# Reading a Nanobody Interface on a Helix-Turn-Helix Regulator

The target is a helix-turn-helix transcriptional regulator from an unclassified Methanosphaera, a member of a broad family of DNA-binding proteins; the chain shown may be one domain of it.

Target sequence: MKRDDEIFENWGGPDCPIDATLELIGRKWVIAIIRDMFLGCKHFNEFKKNKRNLSNSVLSDTLKFMEEQGLIEKKVSDNNSRHNTEYYLTEKAKKLNVIIYDMLLYGLDVLNCDYDKIDDFQNRMKKGYGELLKIE

The binder is a nanobody, a single antibody domain that reaches its target mostly through three loops, CDR1, CDR2 and CDR3. Residues are numbered sequentially along each chain.

Starting binder sequence: QVQLVESGGALVQPGGSLRLSCAASGFTSRILMMRWYRQAPGKEREWVAGMLALLGIKSYEDSVKGRFTISRDDARNTVYLQMNSLKPEDTAVYYCNVEAAREYWGQGTQVTVSS

Structure prediction before any mutation:
């Protein structure tokens, strides 16, 4: 039996699947915005809350990047109303649900981002996010 | 059956205040988002305010920030929009919107700001 040790020859290089994923989701705010969209956010100002130092220009540039990368779709009214722009996850972006869920598990289990362990908080978070992220 | 019933729309003078209510009933799935929209005559419906159900995080369209406050009363299953310092440009039909398994709309309540 030959091991596939050669598959790691490009590990950490341009053809690395992990590095390719980081180029997509490693830009600041991308994963946080996708998380927010799973939670129901779709309007520009809905993404700004609870994101320290997120300026309008950075948010706009980030949404443009996400659209160019096929992560979100922009829905603009035909009647020139920019105030009604809505953002929706693409099928490509919806497949990031498992990554976001694992980030939750890491935050709960390793980083101790559990503020109320007495009330079964971790289990409630795992179940709630499992439903919202559509984890099977 | 899901029902959203808005109330509280009225004629008020500029600078006045008004509180809209939206009584929600019949939901069998998790509510994700509660929103208010408005539609002025001859214009598209526009987003005004939203509240994320999970964390209670509130957001507002720029023109209403500091004047409008979205809130809810879990005991009564009701969403509110407190509108202060009202202006003639706030004149519109206001709609309650709830996003859950799908998006649900109320029938709307008329707000008129005029002397």
């Amino acid at each position: 039996m030959k091991r596939d040790d050669e598959i790691f020859e490009n590990w950490g290089g341009p053809d690395c699947p992990i590095d390719a994923t980081l180029e997509l989701i490693g830009r600041k705010w991308v994963i946080a915005i996708i998380r927010d969209m799973f939670l129901g956010c779709k309007h520009f100002n809905e993404f700004k809350k609870n994101k320290r130092n997120l300026s309008n220009s950075v948010l706009s540039d980030t949404l443009k990047f996400m659209e160019e990368q096929g992560l979100i779709e922009k829905k603009v009214s035909d009647n020139n109303s920019r105030h009604n722009t809505e953002y929706y996850l693409t099928e490509k972006a919806k497949k990031l649900n498992v990554i976001i869920y694992d980030m939750l598990l890491y935050g709960l289990d390793v980083l101790n981002c559990d503020y109320d362990k007495i009330d079964d908080f971790q289990n409630r978070m795992k179940k709630g996010y499992g439903e919202l992220l559509k984890i099977e | 059956q899901v029902q959203l019933v808005e109330s509280g729309g009225a004629l008020v003078q500029p600078g006045g205040s008004l509180r809209l209510s939206c009584a929600a009933s019949g939901f069998t799935s998790r509510i994700l988002m509660m929103r208010w929209y408005r539609q002025a005559p001859g214009k598209e419906r526009e987003w005004v305010a939203g509240m994320l159900a999970l964390l209670g995080i509130k957001s507002y369209e720029d023109s209403v920030k500091g004047r409008f406050t979205i809130s809810r009363d879990d005991a009564r299953n009701t969403v509110y929009l407190q509108m202060n310092s009202l202006k003639p440009e706030d004149t519109a039909v206001y709609y309650c919107n709830v996003e859950a398994a799908r998006e649900y709309w109320g029938q709307g309540t008329q707000v008129t700001v005029s002397s």

The site on the target mixes two kinds of surface. Target L39, M125, Y129 and L132 form a greasy area, with G128 among them. Around it lie charged and polar residues: K42 and K49 are positive, E46 and E131 negative, and N45, S77 and N79 polar. In the starting model, binder CDR2 covers much of this area, R30 and R35 in CDR1 pair with E131 and E46, and E103 in CDR3 pairs with K42.

Each mutant is built from the baseline, meaning the best-ranked design so far, and replaces it only if it ranks better. All structures here are modelled, and every shift in binding is a prediction, not a measurement.

## 1. L32Y and S59G

What do L32Y in CDR1 and S59G in CDR2 do to the strength of the complex? Together they are predicted to weaken it greatly, so the baseline stands. In the baseline, L32 lightly touches target L39 and L132, while S59 packs against E46. The mutant has no reliable modelled placement, so its new contacts can't be read. Glycine has no side chain to offer E46, which may contribute, but the two substitutions aren't separated.

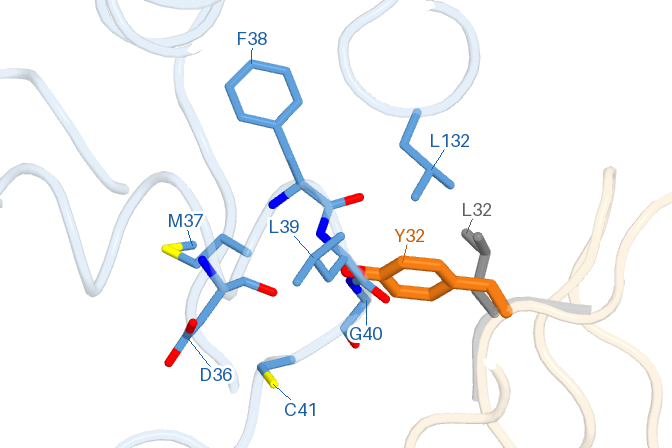
L32Y laid onto the earlier design's pose, with the old side chain gray, the new one orange and target residues including L39, G40 and L132 blue. These views use one predicted model apiece and draw its polar contacts as dashes; the text counts only contacts that most of the models share.

## 2. L52V and E103D

Does the mutant with L52V in CDR2 and E103D in CDR3 show enhanced affinity over the baseline? Yes, enhanced affinity is predicted, and both substitutions carry forward. V52 still packs on target L39, and D103 keeps the salt bridge to K42. Nearby, L54 now packs on L39 and G128, and L55 on M125, while M33 loses E46. The smaller side chains may let CDR2 settle closer to the greasy area, though the pair can't be credited separately.

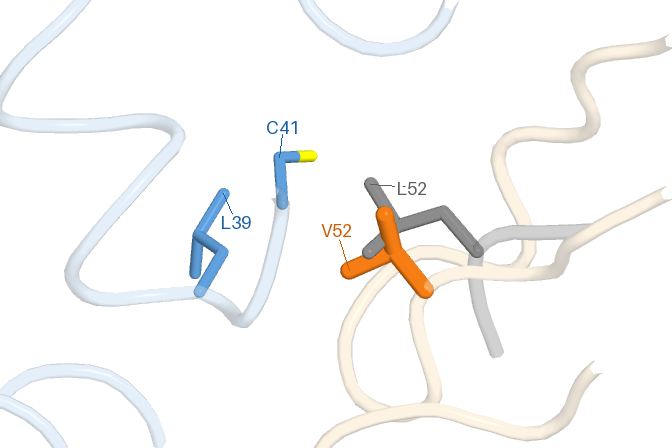
Close-up of L52V with target residues L39 and C41.

## 3. L54F

Describe the change in predicted affinity resulting from L54F, in CDR2. Predicted affinity rises, and F54 joins the baseline. L54 already packs on target L39, G128, Y129 and L132; F54 keeps all four and adds M125. A larger, aromatic side chain probably covers more of this greasy surface. Binder E46 also gains a hydrogen bond to target H83.

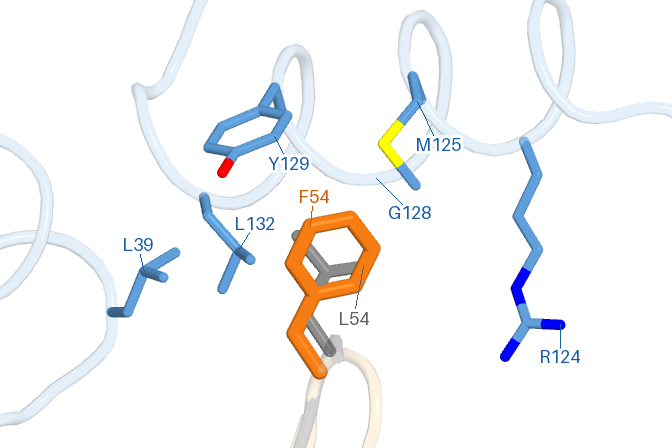
Close-up of L54F with target residues L39, R124, M125, G128, Y129 and L132.

## 4. I57R

Is the I57R mutant, altered in CDR2, a better binder than the baseline? No, it is predicted to be a much poorer one, and I57 stays. I57 packs on target K49. The mutant settles into no dependable pose, but arginine would bring a positive charge towards a lysine, and that repulsion is a likely reason for the loss.

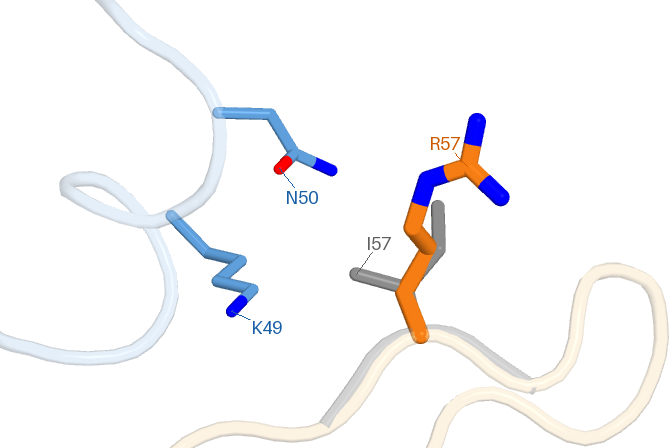
I57R laid onto the earlier design's pose, with target residues K49 and N50.

## 5. G50Y and F54L

What do G50Y and F54L, both in CDR2, do to the strength of the complex? They are predicted to weaken it severely, and the baseline is unchanged. G50 sits lightly against target E46, and F54 covers L39, M125, G128, Y129 and L132. No trustworthy pose emerges for the mutant. F54L merely reverses the substitution in mutant 3, whose effect was smaller than this drop, so the bulk of G50Y is a suspect.

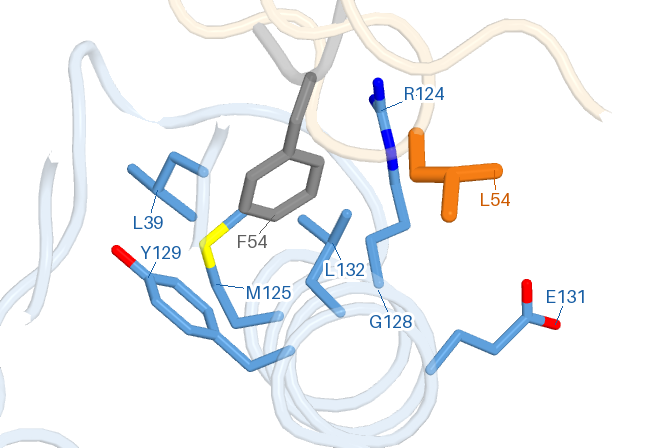
Close-up of F54L with target residues including L39, M125, G128, Y129 and L132.

## 6. V52Y and E99L

Does the mutant with V52Y in CDR2 and E99L in CDR3 show enhanced affinity over the baseline? No, predicted affinity is far lower, and neither substitution is kept. V52 packs on target L39, and E99 lies lightly against G40 and K42. The mutant's placement is too uncertain to interpret. Tyrosine is much bulkier than valine, and leucine gives up a negative charge near K42; either could hurt, and the pairing hides which does.

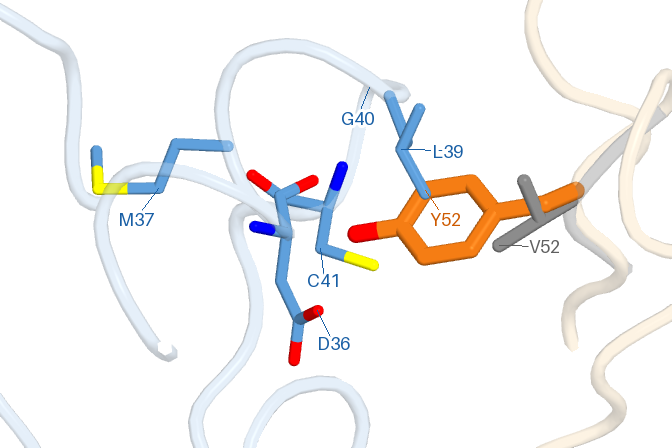
V52Y laid onto the earlier design's pose, with target residues D36, M37, L39, G40 and C41.

## 7. I57T and E99R

Describe the change in predicted affinity resulting from I57T in CDR2 and E99R in CDR3. Predicted affinity falls steeply, so the baseline remains. T57 still packs on target K49, but R99 holds no steady contact, where E99 had lightly touched G40 and K42. R30 also loses its packing on L132, and R35 its packing on H43. Placing a positive charge near K42 plausibly costs binding, though I57T may share the blame.

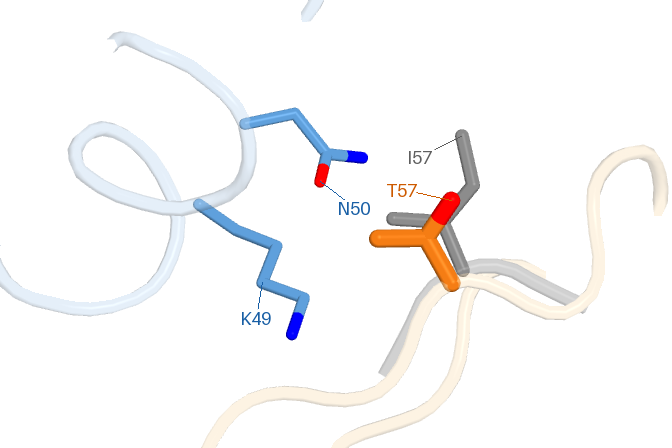
Close-up of I57T with target residues K49 and N50.

## 8. V52I and D103Q

Is the mutant with V52I in CDR2 and D103Q in CDR3 a better binder than the baseline? No, it is predicted to be a far poorer binder, and both original residues stay. V52 packs on target L39; D103 forms a salt bridge with K42. The mutant yields no pose worth reading. Glutamine is uncharged, so it can't keep that salt bridge, which may explain part of the loss; V52I's share is unknown.

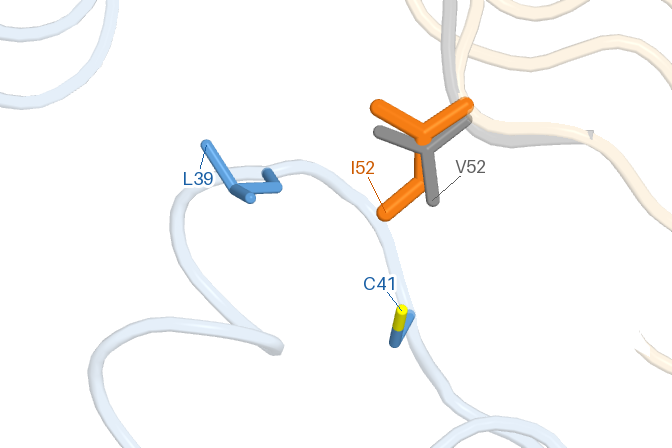
V52I laid onto the earlier design's pose, with target residues L39 and C41.

## 9. K58T

What does K58T, in CDR2, do to the strength of the complex? Nothing notable is predicted, and K58 stays. K58 only brushes target K49, whereas at T58 the binder's backbone makes a hydrogen bond to K49. Since that bond comes from the backbone, the side chain itself probably matters little here.

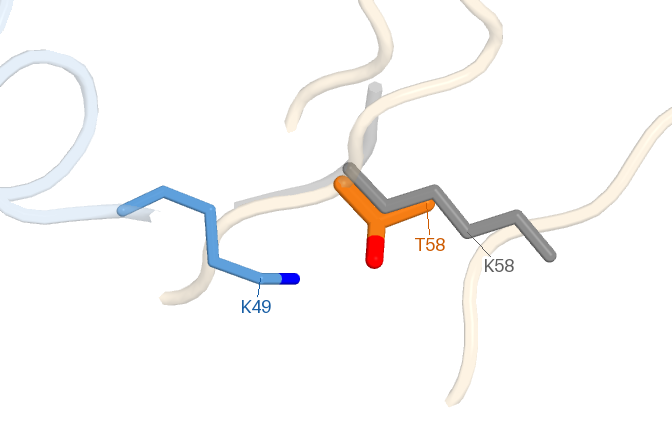
Close-up of K58T with target residue K49.

## 10. L32K and F54Y

Does the mutant with L32K in CDR1 and F54Y in CDR2 show enhanced affinity over the baseline? No, predicted affinity is diminished, and the baseline holds. K32 makes only light contacts with target F38, L39, G40 and L132. Y54 gains a hydrogen bond to the backbone of R124 and keeps G128, Y129 and L132, but no longer packs on L39 or M125. Binder E61 gains a hydrogen bond to H83. The lost greasy packing may outweigh the new polar contacts, but the substitutions aren't separated.

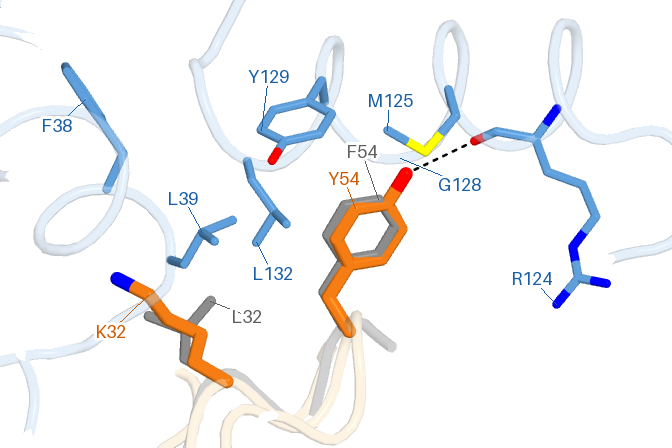
Close-up of F54Y and L32K with target residues including L39, R124, M125, G128 and Y129.

## 11. L55D

Describe the change in predicted affinity resulting from L55D, in CDR2. Predicted affinity falls sharply, and L55 is retained. L55 packs on target M125. The mutant has no confidently modelled position, but a charged aspartate is a poor partner for a greasy methionine, which likely accounts for much of the loss.

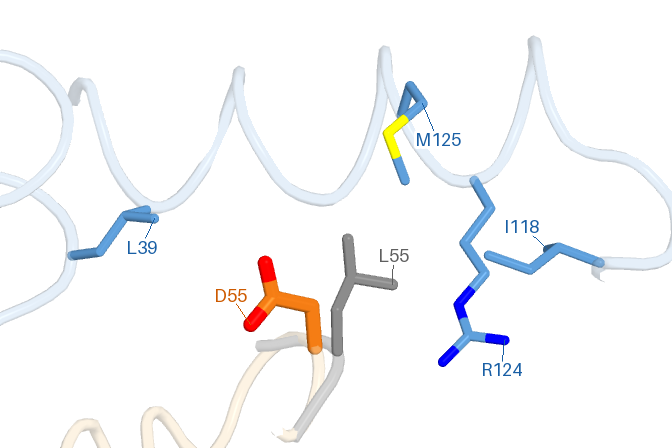
L55D laid onto the earlier design's pose, with target residues L39, I118, R124 and M125.

## 12. G50Y

Is the G50Y mutant, altered in CDR2, a better binder than the baseline? No, it is predicted to be a much poorer binder, and G50 stays. Here the substitution stands alone, with F54 intact, so it is enough by itself to bring a large predicted loss. G50 touches target E46 only lightly, and the mutant's own pose is unclear. A bulky side chain probably doesn't fit where glycine sits.

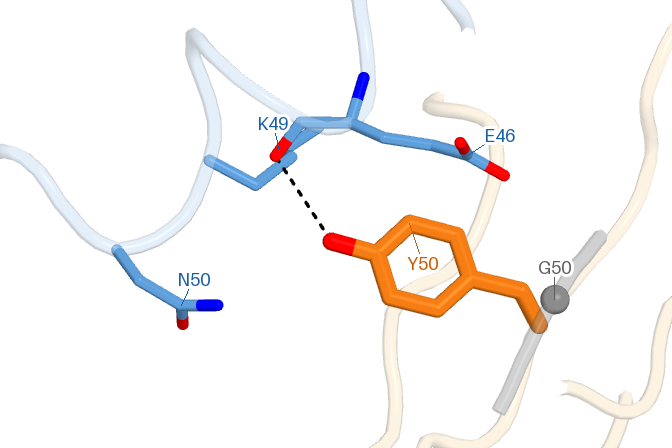
Close-up of G50Y with target residues E46, K49 and N50.

## 13. R30I and L32R

What do R30I and L32R, both in CDR1, do to the strength of the complex? Nothing notable is predicted, so the baseline stays as it is. I30 gives up the salt bridge with target E131 but still packs on E131 and L132. The R32 side chain gains hydrogen bonds to the backbone of M37 and F38. Binder E44 also gains a hydrogen bond to S77, while K65 comes near K48, a pairing of like charges. Gains and losses may roughly cancel.

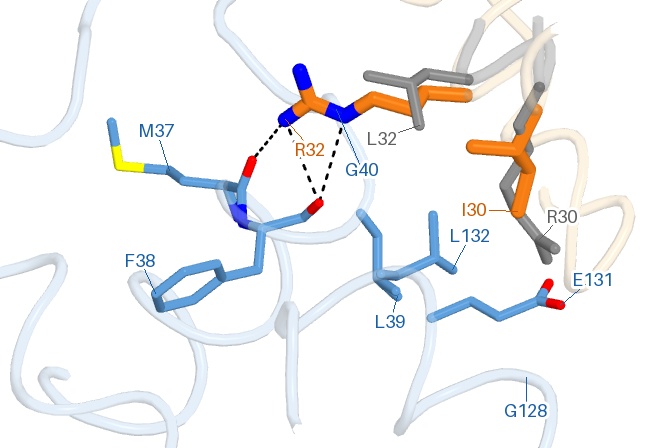
Close-up of L32R and R30I with target residues including M37, F38, L39, E131 and L132.

## 14. R35V and E99M

Does the mutant with R35V in CDR1 and E99M in CDR3 show enhanced affinity over the baseline? No, it is predicted to be greatly diminished, and both substitutions are dropped. The R35 side chain forms a salt bridge with target E46, hydrogen-bonds to the backbone of G40 and packs on K42 and H43, despite the like charge of K42. E99 lies near G40 and K42. No firm pose is available for the mutant, but valine can't form the salt bridge to E46, a plausible part of the cost.

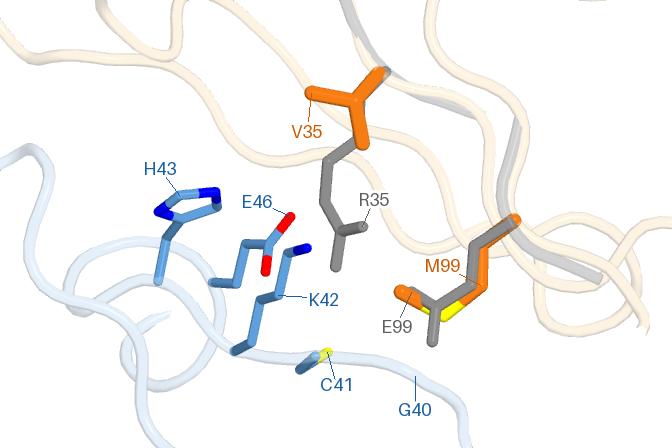
R35V and E99M laid onto the earlier design's pose, with target residues G40, C41, K42, H43 and E46.

## 15. M33A and V52Q

Describe the change in predicted affinity resulting from M33A in CDR1 and V52Q in CDR2. Predicted affinity rises, and both substitutions enter the baseline. A33 only grazes target G40, where M33 had packed, while Q52 still packs on L39. L32 now packs on L39, Y37 hydrogen-bonds to E86, and E44 packs on D78. In exchange, R35 loses E46 and H43, and Y37 loses H43. The smaller alanine may give the neighbouring loop room to adjust, but the contacts don't show which substitution helps.

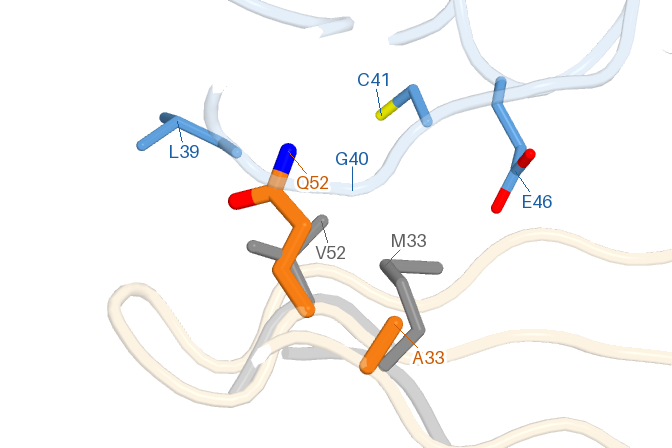
Close-up of V52Q and M33A with target residues L39, G40, C41 and E46.

## 16. I57Y and A100S

Is the mutant with I57Y in CDR2 and A100S in CDR3 a better binder than the baseline? No, it is predicted to be a poorer binder, and the baseline stands. Y57 packs on target K49 and gains both packing and a hydrogen bond at N50. Position 100 has no steady contact before or after. K58 loses its backbone hydrogen bond to K49, but the contacts as a whole don't clearly explain the decline.

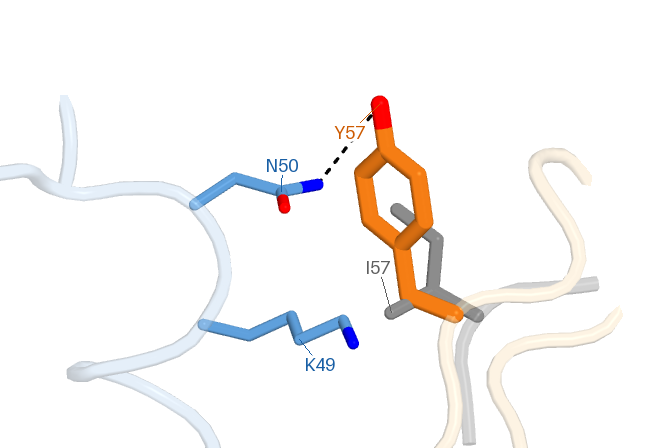
Close-up of I57Y with target residues K49 and N50.

## 17. L32H and R35F

What do L32H and R35F, both in CDR1, do to the strength of the complex? They are predicted to weaken it greatly, and neither is kept. L32 packs on target L39 and G40; the R35 side chain hydrogen-bonds to the backbone of G40 and packs on K42. The mutant can't be placed with confidence. Phenylalanine's side chain can't make the hydrogen bond to G40, a possible cause, though L32H may also contribute.

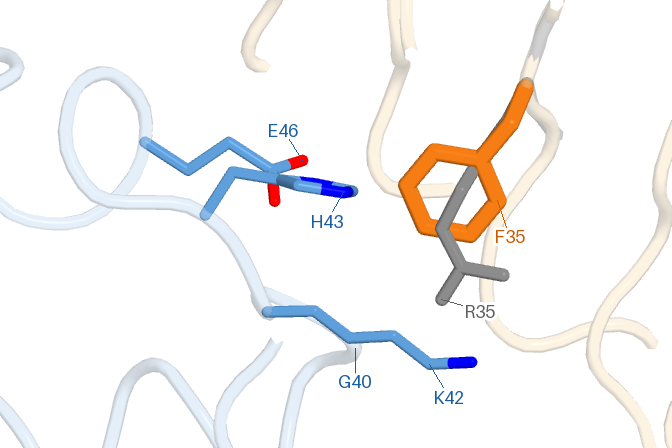
R35F laid onto the earlier design's pose, with target residues G40, K42, H43 and E46.

## 18. L32K and D103N

Does the mutant with L32K in CDR1 and D103N in CDR3 show enhanced affinity over the baseline? No, predicted affinity is far lower, and the baseline is unchanged. K32 swaps packing on target L39 and G40 for light touches, and N103 keeps only a hydrogen bond to K42 in place of a salt bridge. R35 regains its salt bridge with E46, and Y37 its contacts with H43, but L55 loses L39 and K58 its backbone bond to K49. Losing the negative charge opposite K42 is a likely contributor.

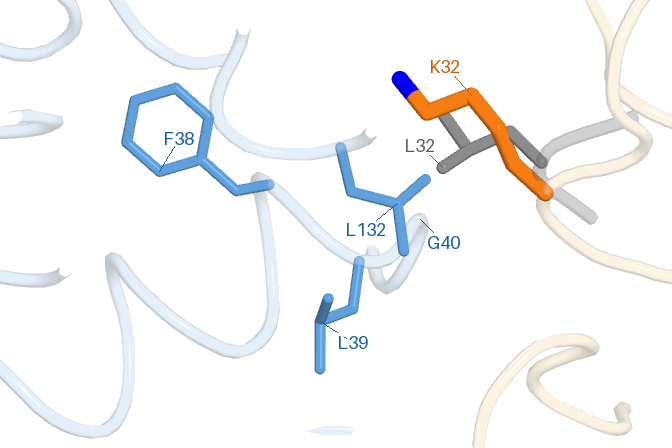
Close-up of L32K with target residues F38, L39, G40 and L132.

## What this target wants from a binder

The best design overall is the mutant from section 15. Relative to the starting binder it carries M33A, L52Q, L54F and E103D, and it is predicted to bind far more strongly, in a pose modelled with moderate confidence.

Final binder sequence: QVQLVESGGALVQPGGSLRLSCAASGFTSRILAMRWYRQAPGKEREWVAGMQAFLGIKSYEDSVKGRFTISRDDARNTVYLQMNSLKPEDTAVYYCNVEAARDYWGQGTQVTVSS

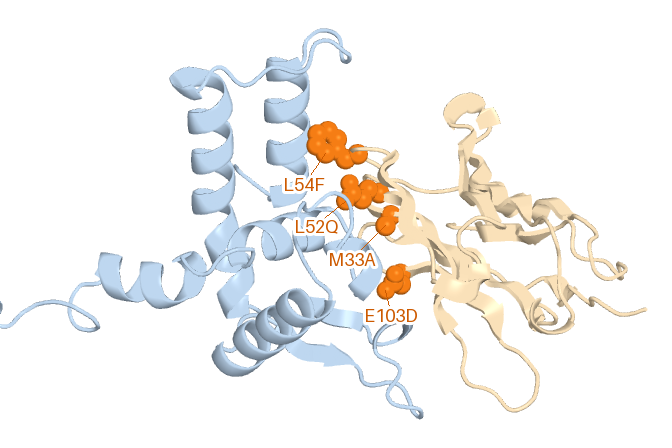
The whole final complex, with the target pale blue, the binder pale orange and the side chains that differ from the start shown as orange spheres.

The predictions favor a greasy CDR2 tip. Position 54 does best with phenylalanine, spread over target L39, M125, G128, Y129 and L132; leucine ranks lower, and tyrosine did worse alongside L32K. Position 55 should stay greasy, since aspartate alone is very costly. Position 50 should stay glycine, since tyrosine alone is enough for a large loss.

Position 57, against K49, favors isoleucine. Arginine alone is strongly disfavored; threonine and tyrosine also lost ground, but in company. Position 52 accepts valine or glutamine on L39 in the improved pairs, while tyrosine and isoleucine appear only in pairs that failed. Position 58 looks tolerant.

Opposite K42, the predictions favor negative charge. Aspartate at 103 is the safest choice, and glutamate at 99 is worth keeping, though every replacement at either position was tested with a partner. R35 also seems worth keeping, with the same doubt. Position 32 is less settled: leucine serves the best design, and arginine was tolerated alongside R30I.

What to avoid, then, is added positive charge near K42 or K49, charge against M125, and bulk at position 50.